Refining a nanobody against methylated-DNA--[protein]-cysteine S-methyltransferase

The target is methylated-DNA--[protein]-cysteine S-methyltransferase from Acholeplasmataceae.

Target sequence: MLYYDLYTYKSWQFLILASDFGLRSIDLYDNQDLSSYMKLDIKTRVFKDALNDYFKGIPFPSDLKLDLLGTDFQKKVWQALLTIPFGKTRSYKDIAQAIGSPKAYQAVGNAVGKNPILVCVPCHRIITADGHLGGFSSDIQLKIELLNLEGSSFI

Starting nanobody, numbered sequentially along the chain: QVQLVETGGGLVQAGGSLRLSCATSGFIKGANAMGWYRQAPGKERELVASIFLSGLIVYADSVKGRFTISRDNAKNTISLEMNSLKPDDTAVYYCNIKTSGYRGYENWGQGTQVTVSS

Backbone model:
């Protein structure tokens, strides 16, 4: 069973999905069908509150339970993303090194792009080694907003 | 604020074993990653092993099956059991903790030398 809630920040609306095991997904909401999900506040409130606090400049708690579904390689990449501090950035090379696969740049980029939990798993903190924004699978304006909120530098 | 001290390095013959330990002055329970890196002279620092907050463990390909990383949250220690050591394992080994909060980028120890003679 997946439980949902919606969260609005400026012009962006986020769909929050939680399972009984933890936070499954945060994605941009664009009127997707919610009929297979249940609206049950007790199941999603901790994640909605954490997202609300994030937009007030408070990092996500490190002890939030995440329900990450993916390949072993994808999970390694997403776990390495979670090590990037609020207000700091890393490159794809930094992530490849952190997961013990130092030449796997393209595979790391693919896994970063498949991040299931926007904002919380901080794919927006990946920029190129020379400081350019690079790709962002969701919304480049959202990436800019998140980096500015965190006080991060980019070109 | 969090201090990391590595112990257990030394000289060992090829095929031998060592156990490295890292004592921390702070809590490791909430760290997003913790582990060991190494650096040989003239080379870049490379990952040896890490434990992520989820419990997921990664190893460098060169050490898989020979090295085992573990943690003890109650004692705030991180350990690396190194077996079947090779001369290529000779390096300074660094303990590392990564947090994603407001403070600290990465915390590193001073390192401990491991030398594997042929």
């Amino acid at each position: 069973m997946l439980y949902y809630d919606l969260y609005t920040y400026k012009s962006w609306q986020f769909l929050i999905l939680a399972s009984d095991f933890g936070l499954r997904s945060i994605d941009l909401y664009d009127n997707q069908d919610l009929s297979s999900y249940m609206k049950l506040d007790i199941k999603t409130r901790v994640f909605k509150d954490a997202l609300n606090d994030y937009f007030k400049g408070i990092p996500f708690p490190s002890d939030l339970k995440l329900d990450l579904l993916g390949t072993d390689f994808q999970k390694k990449v997403w776990q390495a993303l979670l090590t990037i501090p609020f207000g700091k950035t890393r490159s794809y090379k930094d992530i490849a090194q952190a997961i013990g696969s130092p030449k796997a740049y393209q595979a790391v980029g693919n896994a970063v792009g498949k991040n299931p939990i926007l904002v919380c798993v901080p794919c927006h903190r990946i920029i190129t080694a020379d400081g350019h924004l690079g790709g962002f699978s969701s919304d480049i304006q959202l990436k800019i907003e998140l980096l500015n909120l965190e006080g991060s530098s980019f070109i | 604020q969090v201090q990391l001290v590595e112990t257990g390095g030394g000289l060992v013959q090829a095929g031998g074993s060592l156990r490295l330990s890292c004592a921390t002055s702070g809590f490791i329970k909430g760290a997003n990653a913790m582990g060991w890196y190494r650096q040989a002279p003239g080379k870049e620092r490379e990952l040896v092993a890490s434990i992520f907050l989820s419990g997921l463990i990664v190893y460098a390909d060169s050490v898989k099956g020979r090295f085992t990383i573990s943690r003890d949250n109650a004692k705030n220690t991180i350990s690396l059991e190194m077996n079947s050591l090779k001369p290529d394992d000779t390096a300074v080994y660094y303990c590392n903790i990564k947090t994603s909060g407001y403070r600290g980028y990465e915390n590193w120890g001073q390192g401990t030398q491991v030398t594997v003679s042929s």

All structures and effects on binding described here are computed predictions, and experiments might give different answers.

The first candidate puts phenylalanine in place of Gly104, a residue in the nanobody's CDR3 loop that only grazes the target's Pro85. It ranks lower than the starting sequence, which remains the working design. The new ring lies against target Pro85 and Lys88, so added contact alone is not enough. One possibility is that seating a ring there costs the loop, in its present form, a favorable shape.

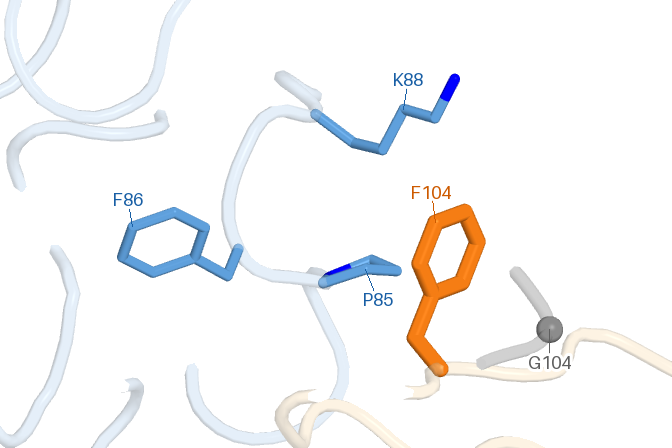
Phenylalanine in place of Gly104 near target Pro85, Phe86 and Lys88, with the old side chain overlaid in gray, the new one in orange and target residues in blue. Each close-up shows one of several predicted models, with close polar atoms joined by dashes; the text goes by what most predictions agree on, which may be fewer bonds.

Next comes glutamine in place of Leu56, a CDR2 residue that rests against Lys75 and Lys76 on a target helix. This substitution is expected to reduce affinity greatly and is dropped. The nanobody can no longer be placed reliably on the target, so the glutamine's contacts are unknown. Lysine has a long hydrocarbon stem beneath its charged tip, and leucine probably covers those stems better than a polar amide can.

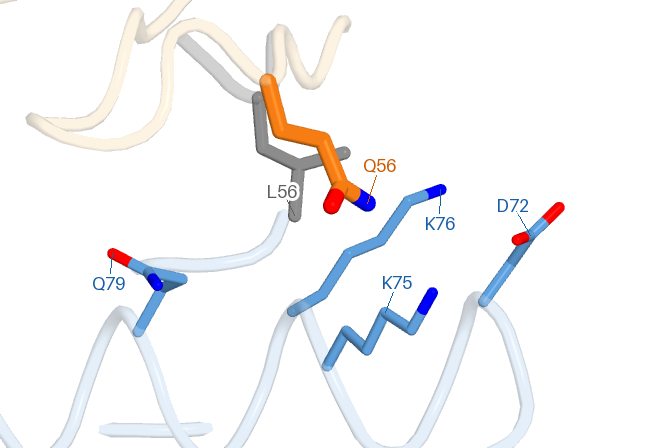
Glutamine in place of Leu56, overlaid on the earlier pose beside target Asp72, Lys75, Lys76 and Gln79.

In CDR3, Ser100 sits against target Thr83 and shares a backbone-to-backbone hydrogen bond with target Phe86. With isoleucine in its place, the candidate ranks lower, and the serine stays. Isoleucine touches target Thr83, Ile84 and Pro85, while the hydrogen bond is gone. Its bulk may push the loop out of position, though the contacts do not show whether the lost bond itself matters.

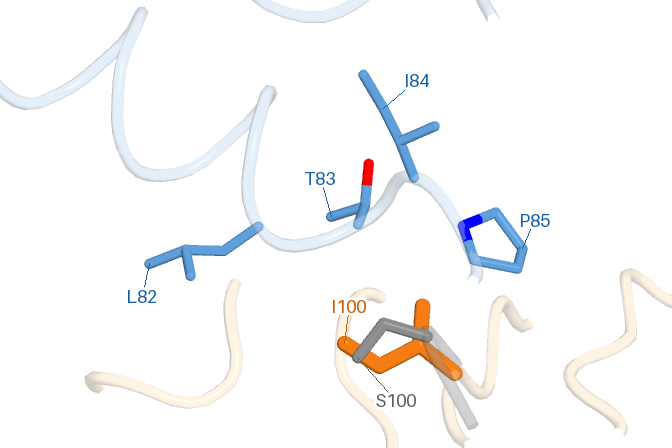
Isoleucine in place of Ser100, with target Leu82, Thr83, Ile84 and Pro85.

The following candidate combines methionine in place of Gly30, alanine in place of Ser100 and asparagine in place of Gly101. Beyond the serine's contacts with target Thr83 and Phe86, Gly30 brushes target Ser62, and Gly101 brushes target Pro85 and Phe86. Predicted affinity is about the same, and the working design is unchanged. Met30 still only skims target Ser62, Asn101 skims target Pro59, and Ala100 keeps the Thr83 contact without the backbone bond. That bond may therefore be dispensable, although the substitutions could be offsetting one another.

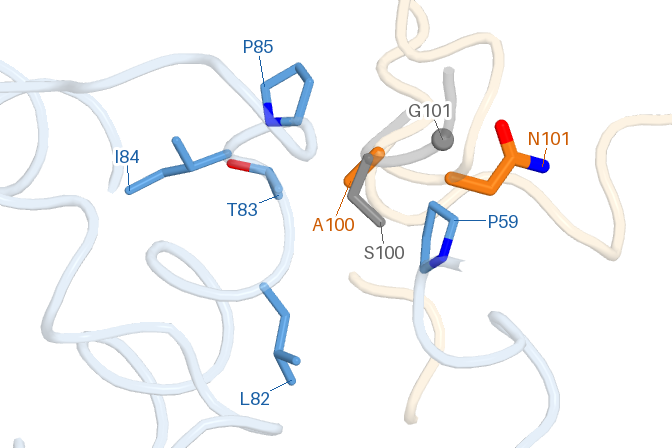
Alanine in place of Ser100 and asparagine in place of Gly101, with target Pro59 and Leu82 through Pro85.

Another candidate has valine in place of Asn32, tyrosine in place of Phe52 and tyrosine in place of Leu56. Asn32, in CDR1, hydrogen-bonds to the backbone of target Leu82 and touches Thr83 beside it. In CDR2, Phe52 covers target Gln79, Ala80 and Thr83, and Leu56 covers target Lys75 and Lys76. The combination ranks far lower and is discarded. No dependable bound arrangement emerges. Valine cannot make the asparagine's side-chain hydrogen bond, and the tyrosines may crowd the helix, but the blame cannot be assigned to any one of them.

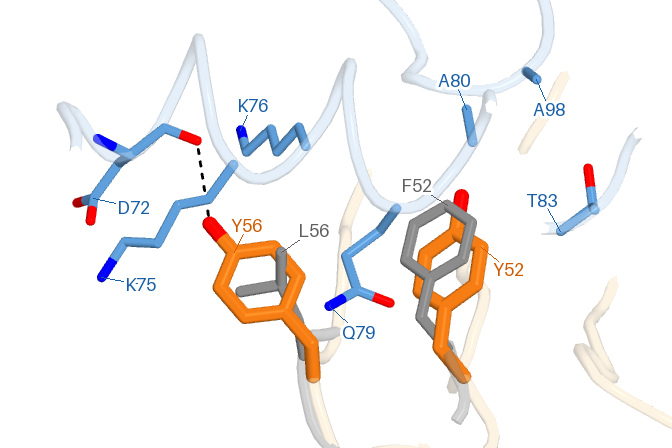
Tyrosines in place of Phe52 and Leu56, with target residues including Lys75, Lys76, Gln79, Ala80 and Thr83.

Serine in place of Thr99 removes a methyl group from a CDR3 residue that lightly touches target Thr83 and Pro85. The candidate ranks about level with the working design and is not adopted. Ser99 retains a faint contact with Pro85, and the methyl group seems to contribute little.

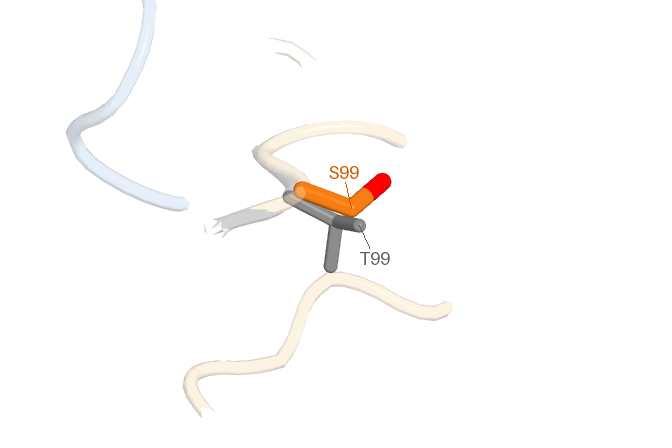
Serine in place of Thr99, with no target residue close enough to be drawn.

Back in CDR2, tyrosine goes in place of Val58, which nestles against target Lys76 and Ile99. The change is expected to reduce affinity sharply, so valine is retained. The modelled complex is too uncertain to give new contacts. A likely explanation is that the space between these target residues cannot take a large aromatic ring.

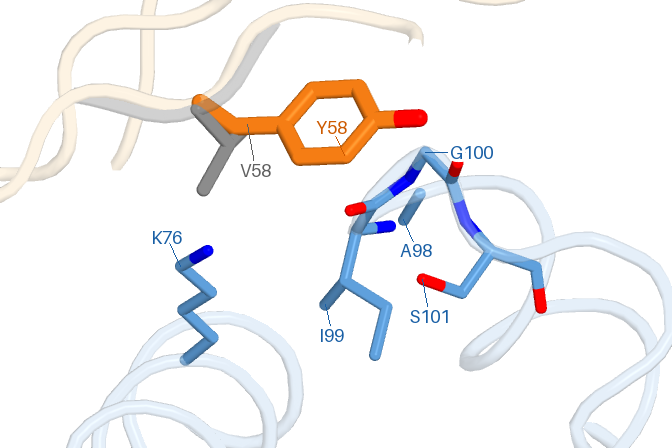
Tyrosine in place of Val58, overlaid on the earlier pose beside target Lys76 and Ala98 through Ser101.

The next candidate carries glutamine in place of Asn32, threonine in place of Leu53 and leucine in place of Val58. Asn32 meets target Leu82 and Thr83, Leu53 of CDR2 leans on target Ser62, and Val58 meets target Lys76 and Ile99. This set ranks much lower and is left behind. Again the nanobody has no trustworthy position. Glutamine and leucine each add a carbon, which could misalign the hydrogen bond at position 32 or overfill the space at 58, while threonine offers less nonpolar surface at 53. Their effects cannot be separated.

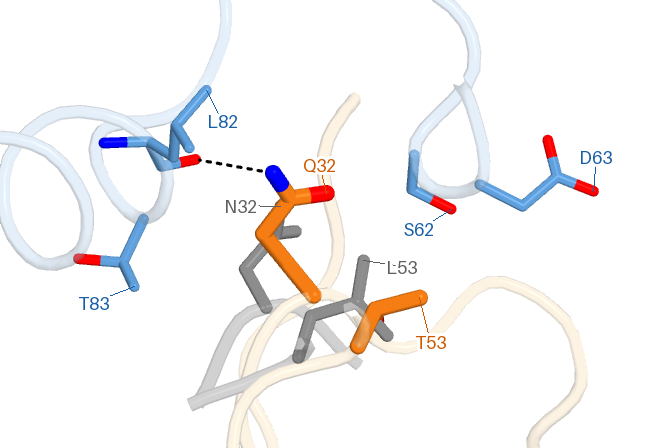
Glutamine in place of Asn32 and threonine in place of Leu53, with target Ser62, Asp63, Leu82 and Thr83.

Now alanine goes in place of Val58, valine in place of Ser100 and histidine in place of Tyr102. Val58 touches target Lys76 and Ile99, Ser100 engages target Thr83 and Phe86, and Tyr102 of CDR3 rests on target Pro59. Together the substitutions are expected to enhance affinity, and all three enter the working design.

Ala58 keeps contact with target Ile99, Val100 lies against target Thr83 and Pro85, and His102 stays on target Pro59. Elsewhere, the nanobody's framework residue Leu47 gains contact with target Gly100. The backbone bond to Phe86 disappears, as do a hydrogen bond from nanobody Ser54 to target Gln79 and a salt bridge from nanobody Glu106 to target Arg90. A smaller residue at 58 and a compact nonpolar one at 100 may let the nanobody settle into a fit that outweighs these polar losses, but no single substitution can be credited.

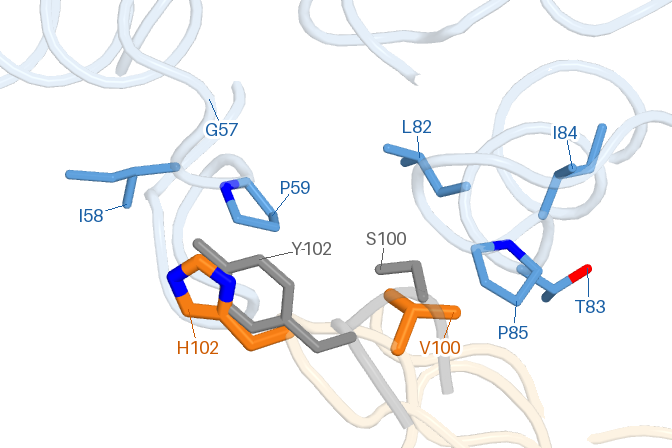
Valine in place of Ser100 and histidine in place of Tyr102, with target Gly57 through Pro59 and Leu82 through Pro85.

Phenylalanine in place of Gly104 is then tried on this new working design, where the glycine has no consistent contact with the target. The candidate ranks higher and is carried forward. The ring makes no lasting target contact either, but its neighbor Tyr105 now touches target Thr83 and hydrogen-bonds to its backbone. Nanobody Asp61 also gains a backbone-to-backbone bond with target Gly100, while nanobody Glu44 loses a salt bridge to target Lys93 and a hydrogen bond to target Gln97. The benefit appears indirect, perhaps because replacing a flexible glycine reshapes CDR3. Since the same substitution ranks lower in the starting sequence, its value depends on the rest of the design.

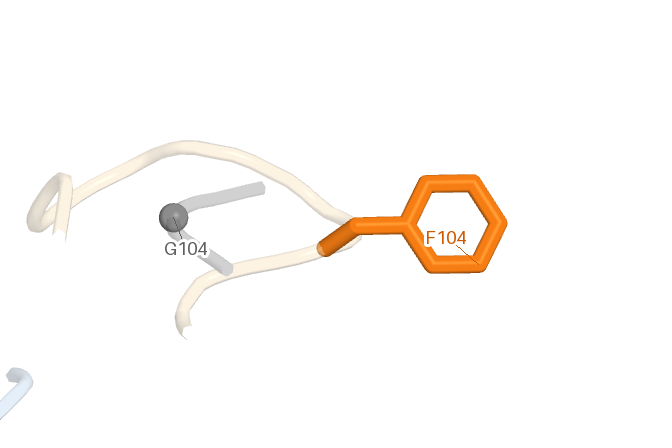
Phenylalanine in place of Gly104, with the earlier nanobody overlaid on the new pose and no target residue near enough to be drawn.

The next substitution is isoleucine in place of Lys98, a CDR3 residue that by now only just reaches target Thr83. It is expected to enhance affinity and joins the working design. Ile98 sits against Thr83, and nanobody Ala58 picks up contact with target Lys76, although the bond between nanobody Asp61 and target Gly100 is lost. A branched hydrocarbon plausibly suits the methyl group of the target's threonine better than a long, flexible, charged side chain does.

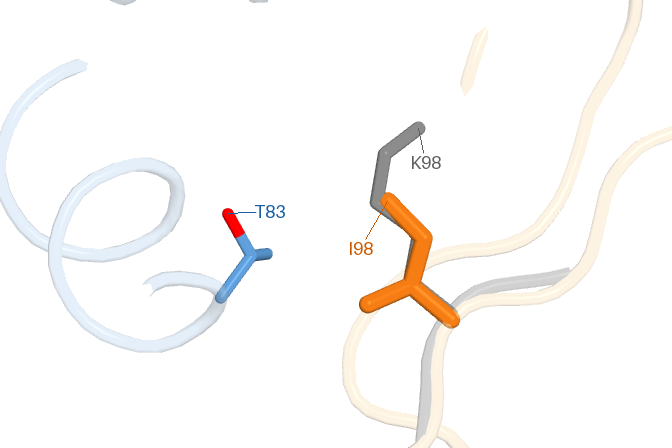
Isoleucine in place of Lys98, with target Thr83.

A further candidate brings lysine in place of Leu53, lysine in place of Ile98 and glycine in place of Val100. Leu53 now makes only glancing contact with target Ser62 and Gln79, whereas Ile98 rests on target Thr83 and Val100 on target Thr83 and Pro85. It ranks far lower, and the working design stands. No reliable placement is found. The lysine at 98 undoes a substitution already favored on its own, and glycine removes the other side chain beside it on Thr83, so loss of nonpolar cover is a reasonable guess. The new charge at 53 may also contribute.

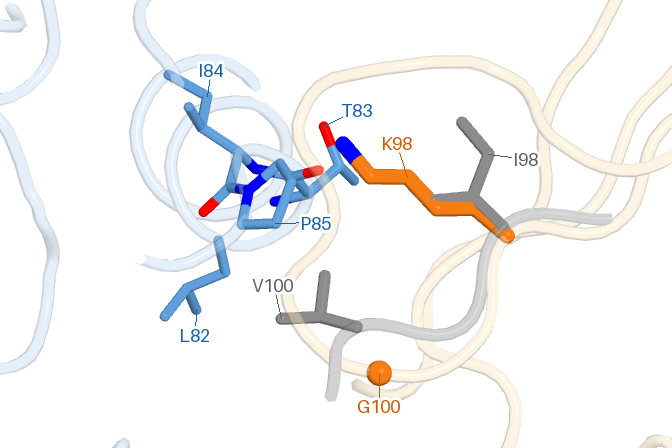
Glycine in place of Val100 and lysine in place of Ile98, overlaid on the earlier pose beside target Leu82 through Pro85.

Methionine in place of Ile57 alters a CDR2 residue in marginal contact with target Lys76. Affinity is expected to stay about where it is, and isoleucine is kept. Methionine's contact with Lys76 is just as marginal, and nanobody Ala58 loses its own contact with that lysine. Position 57 probably lies too far toward the edge of the interface for this exchange to matter.

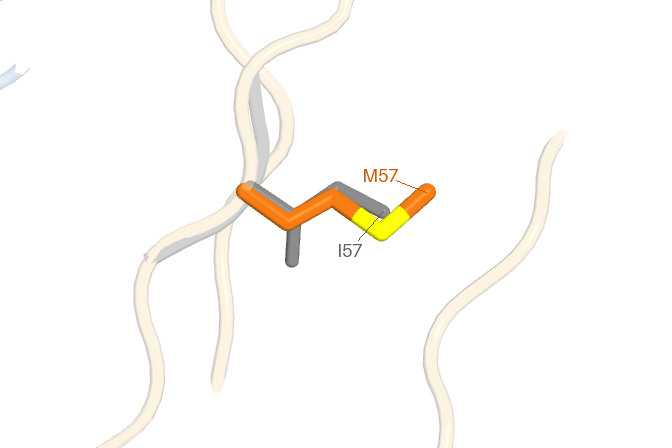
Methionine in place of Ile57, with no target residue within drawing distance.

Nearby, glutamine goes in place of Ser54, which lies against target Gln79. This candidate ranks lower, so the serine remains. Gln54 keeps the contact and adds a hydrogen bond to Gln79, which leaves the result unexplained by contacts alone. Holding a long polar side chain still and stripping away its water may cost more than the bond returns.

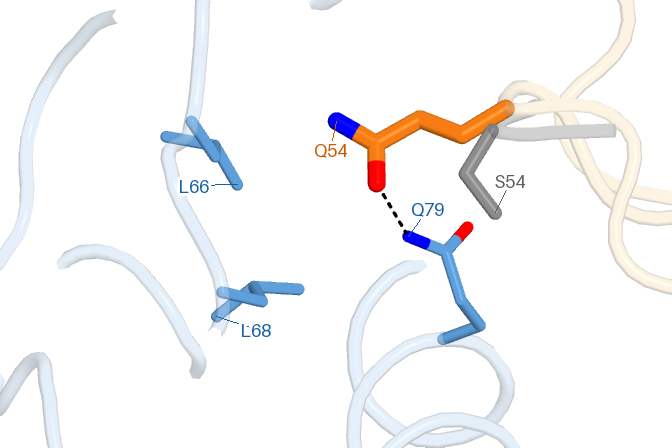
Glutamine in place of Ser54, with target Leu66, Leu68 and Gln79.

Isoleucine in place of Phe52 changes the CDR2 residue that covers target Gln79 and Ala80. The substitution is expected to reduce affinity by a wide margin and is not kept. The nanobody's position becomes too uncertain for contacts to be read. Since isoleucine is also hydrophobic, the broad, flat shape of the ring is probably what suits this part of the helix.

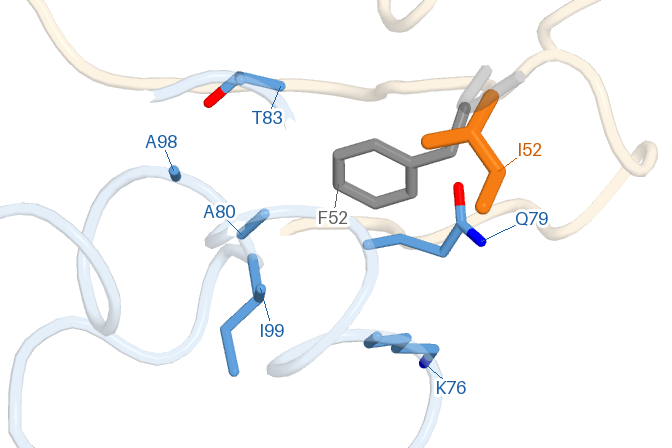
Isoleucine in place of Phe52, overlaid on the earlier pose beside target residues including Gln79, Ala80 and Thr83.

The best design overall has alanine in place of Val58, isoleucine in place of Lys98, valine in place of Ser100, histidine in place of Tyr102 and phenylalanine in place of Gly104. It ranks far higher than the starting nanobody, and its interface is predicted with confidence.

Final nanobody: QVQLVETGGGLVQAGGSLRLSCATSGFIKGANAMGWYRQAPGKERELVASIFLSGLIAYADSVKGRFTISRDNAKNTISLEMNSLKPDDTAVYYCNIITVGHRFYENWGQGTQVTVSS

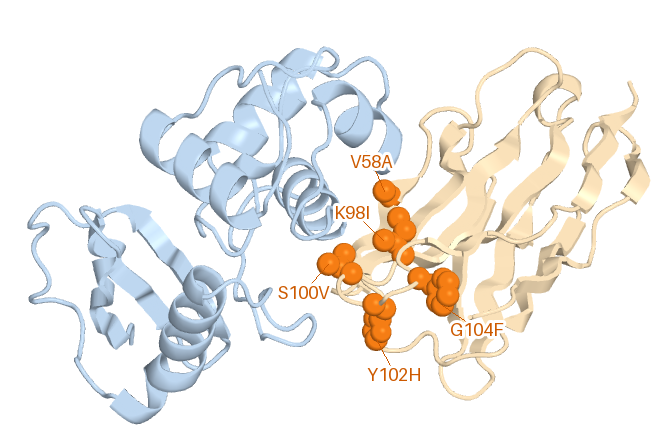
The whole final complex, with the target in pale blue, the nanobody in pale orange and the side chains that differ from the start as orange spheres.

The predictions favor a binder that lays closely fitted, mostly nonpolar side chains along the target's helical surface from Lys75 to Thr83 and over neighboring Pro85 and Ile99. In CDR2, that means a phenylalanine ring at 52 over target Gln79 and Ala80, a small serine at 54 beside target Gln79, and leucine at 56 across target Lys75 and Lys76. Position 58 does best with a small side chain against target Lys76 and Ile99, while framework Leu47 covers target Ile99 and Gly100.

Around target Thr83 and Pro85, the favored nanobody residues are isoleucine at 98 and a compact side chain such as valine at 100. Nanobody Asn32 bonds to the backbone of target Leu82, and in the final complex nanobody Tyr105 rests on target Pro85 and bonds to target Arg90. The evidence from substitutions for Asn32, Ala58, Val100 and His102 comes only from combinations, and Phe104 is favored only once the changes at 58, 100 and 102 are present.

The predictions disfavor replacing the ring at 52 with isoleucine, placing glutamine at 54 or 56, adding bulk with tyrosine at 58 or isoleucine at 100, and returning lysine to 98. Conservative exchanges at 57 and 99 make little difference. An extra contact or hydrogen bond does not reliably improve predicted affinity for this target, where the size and shape of each side chain appear to count for more.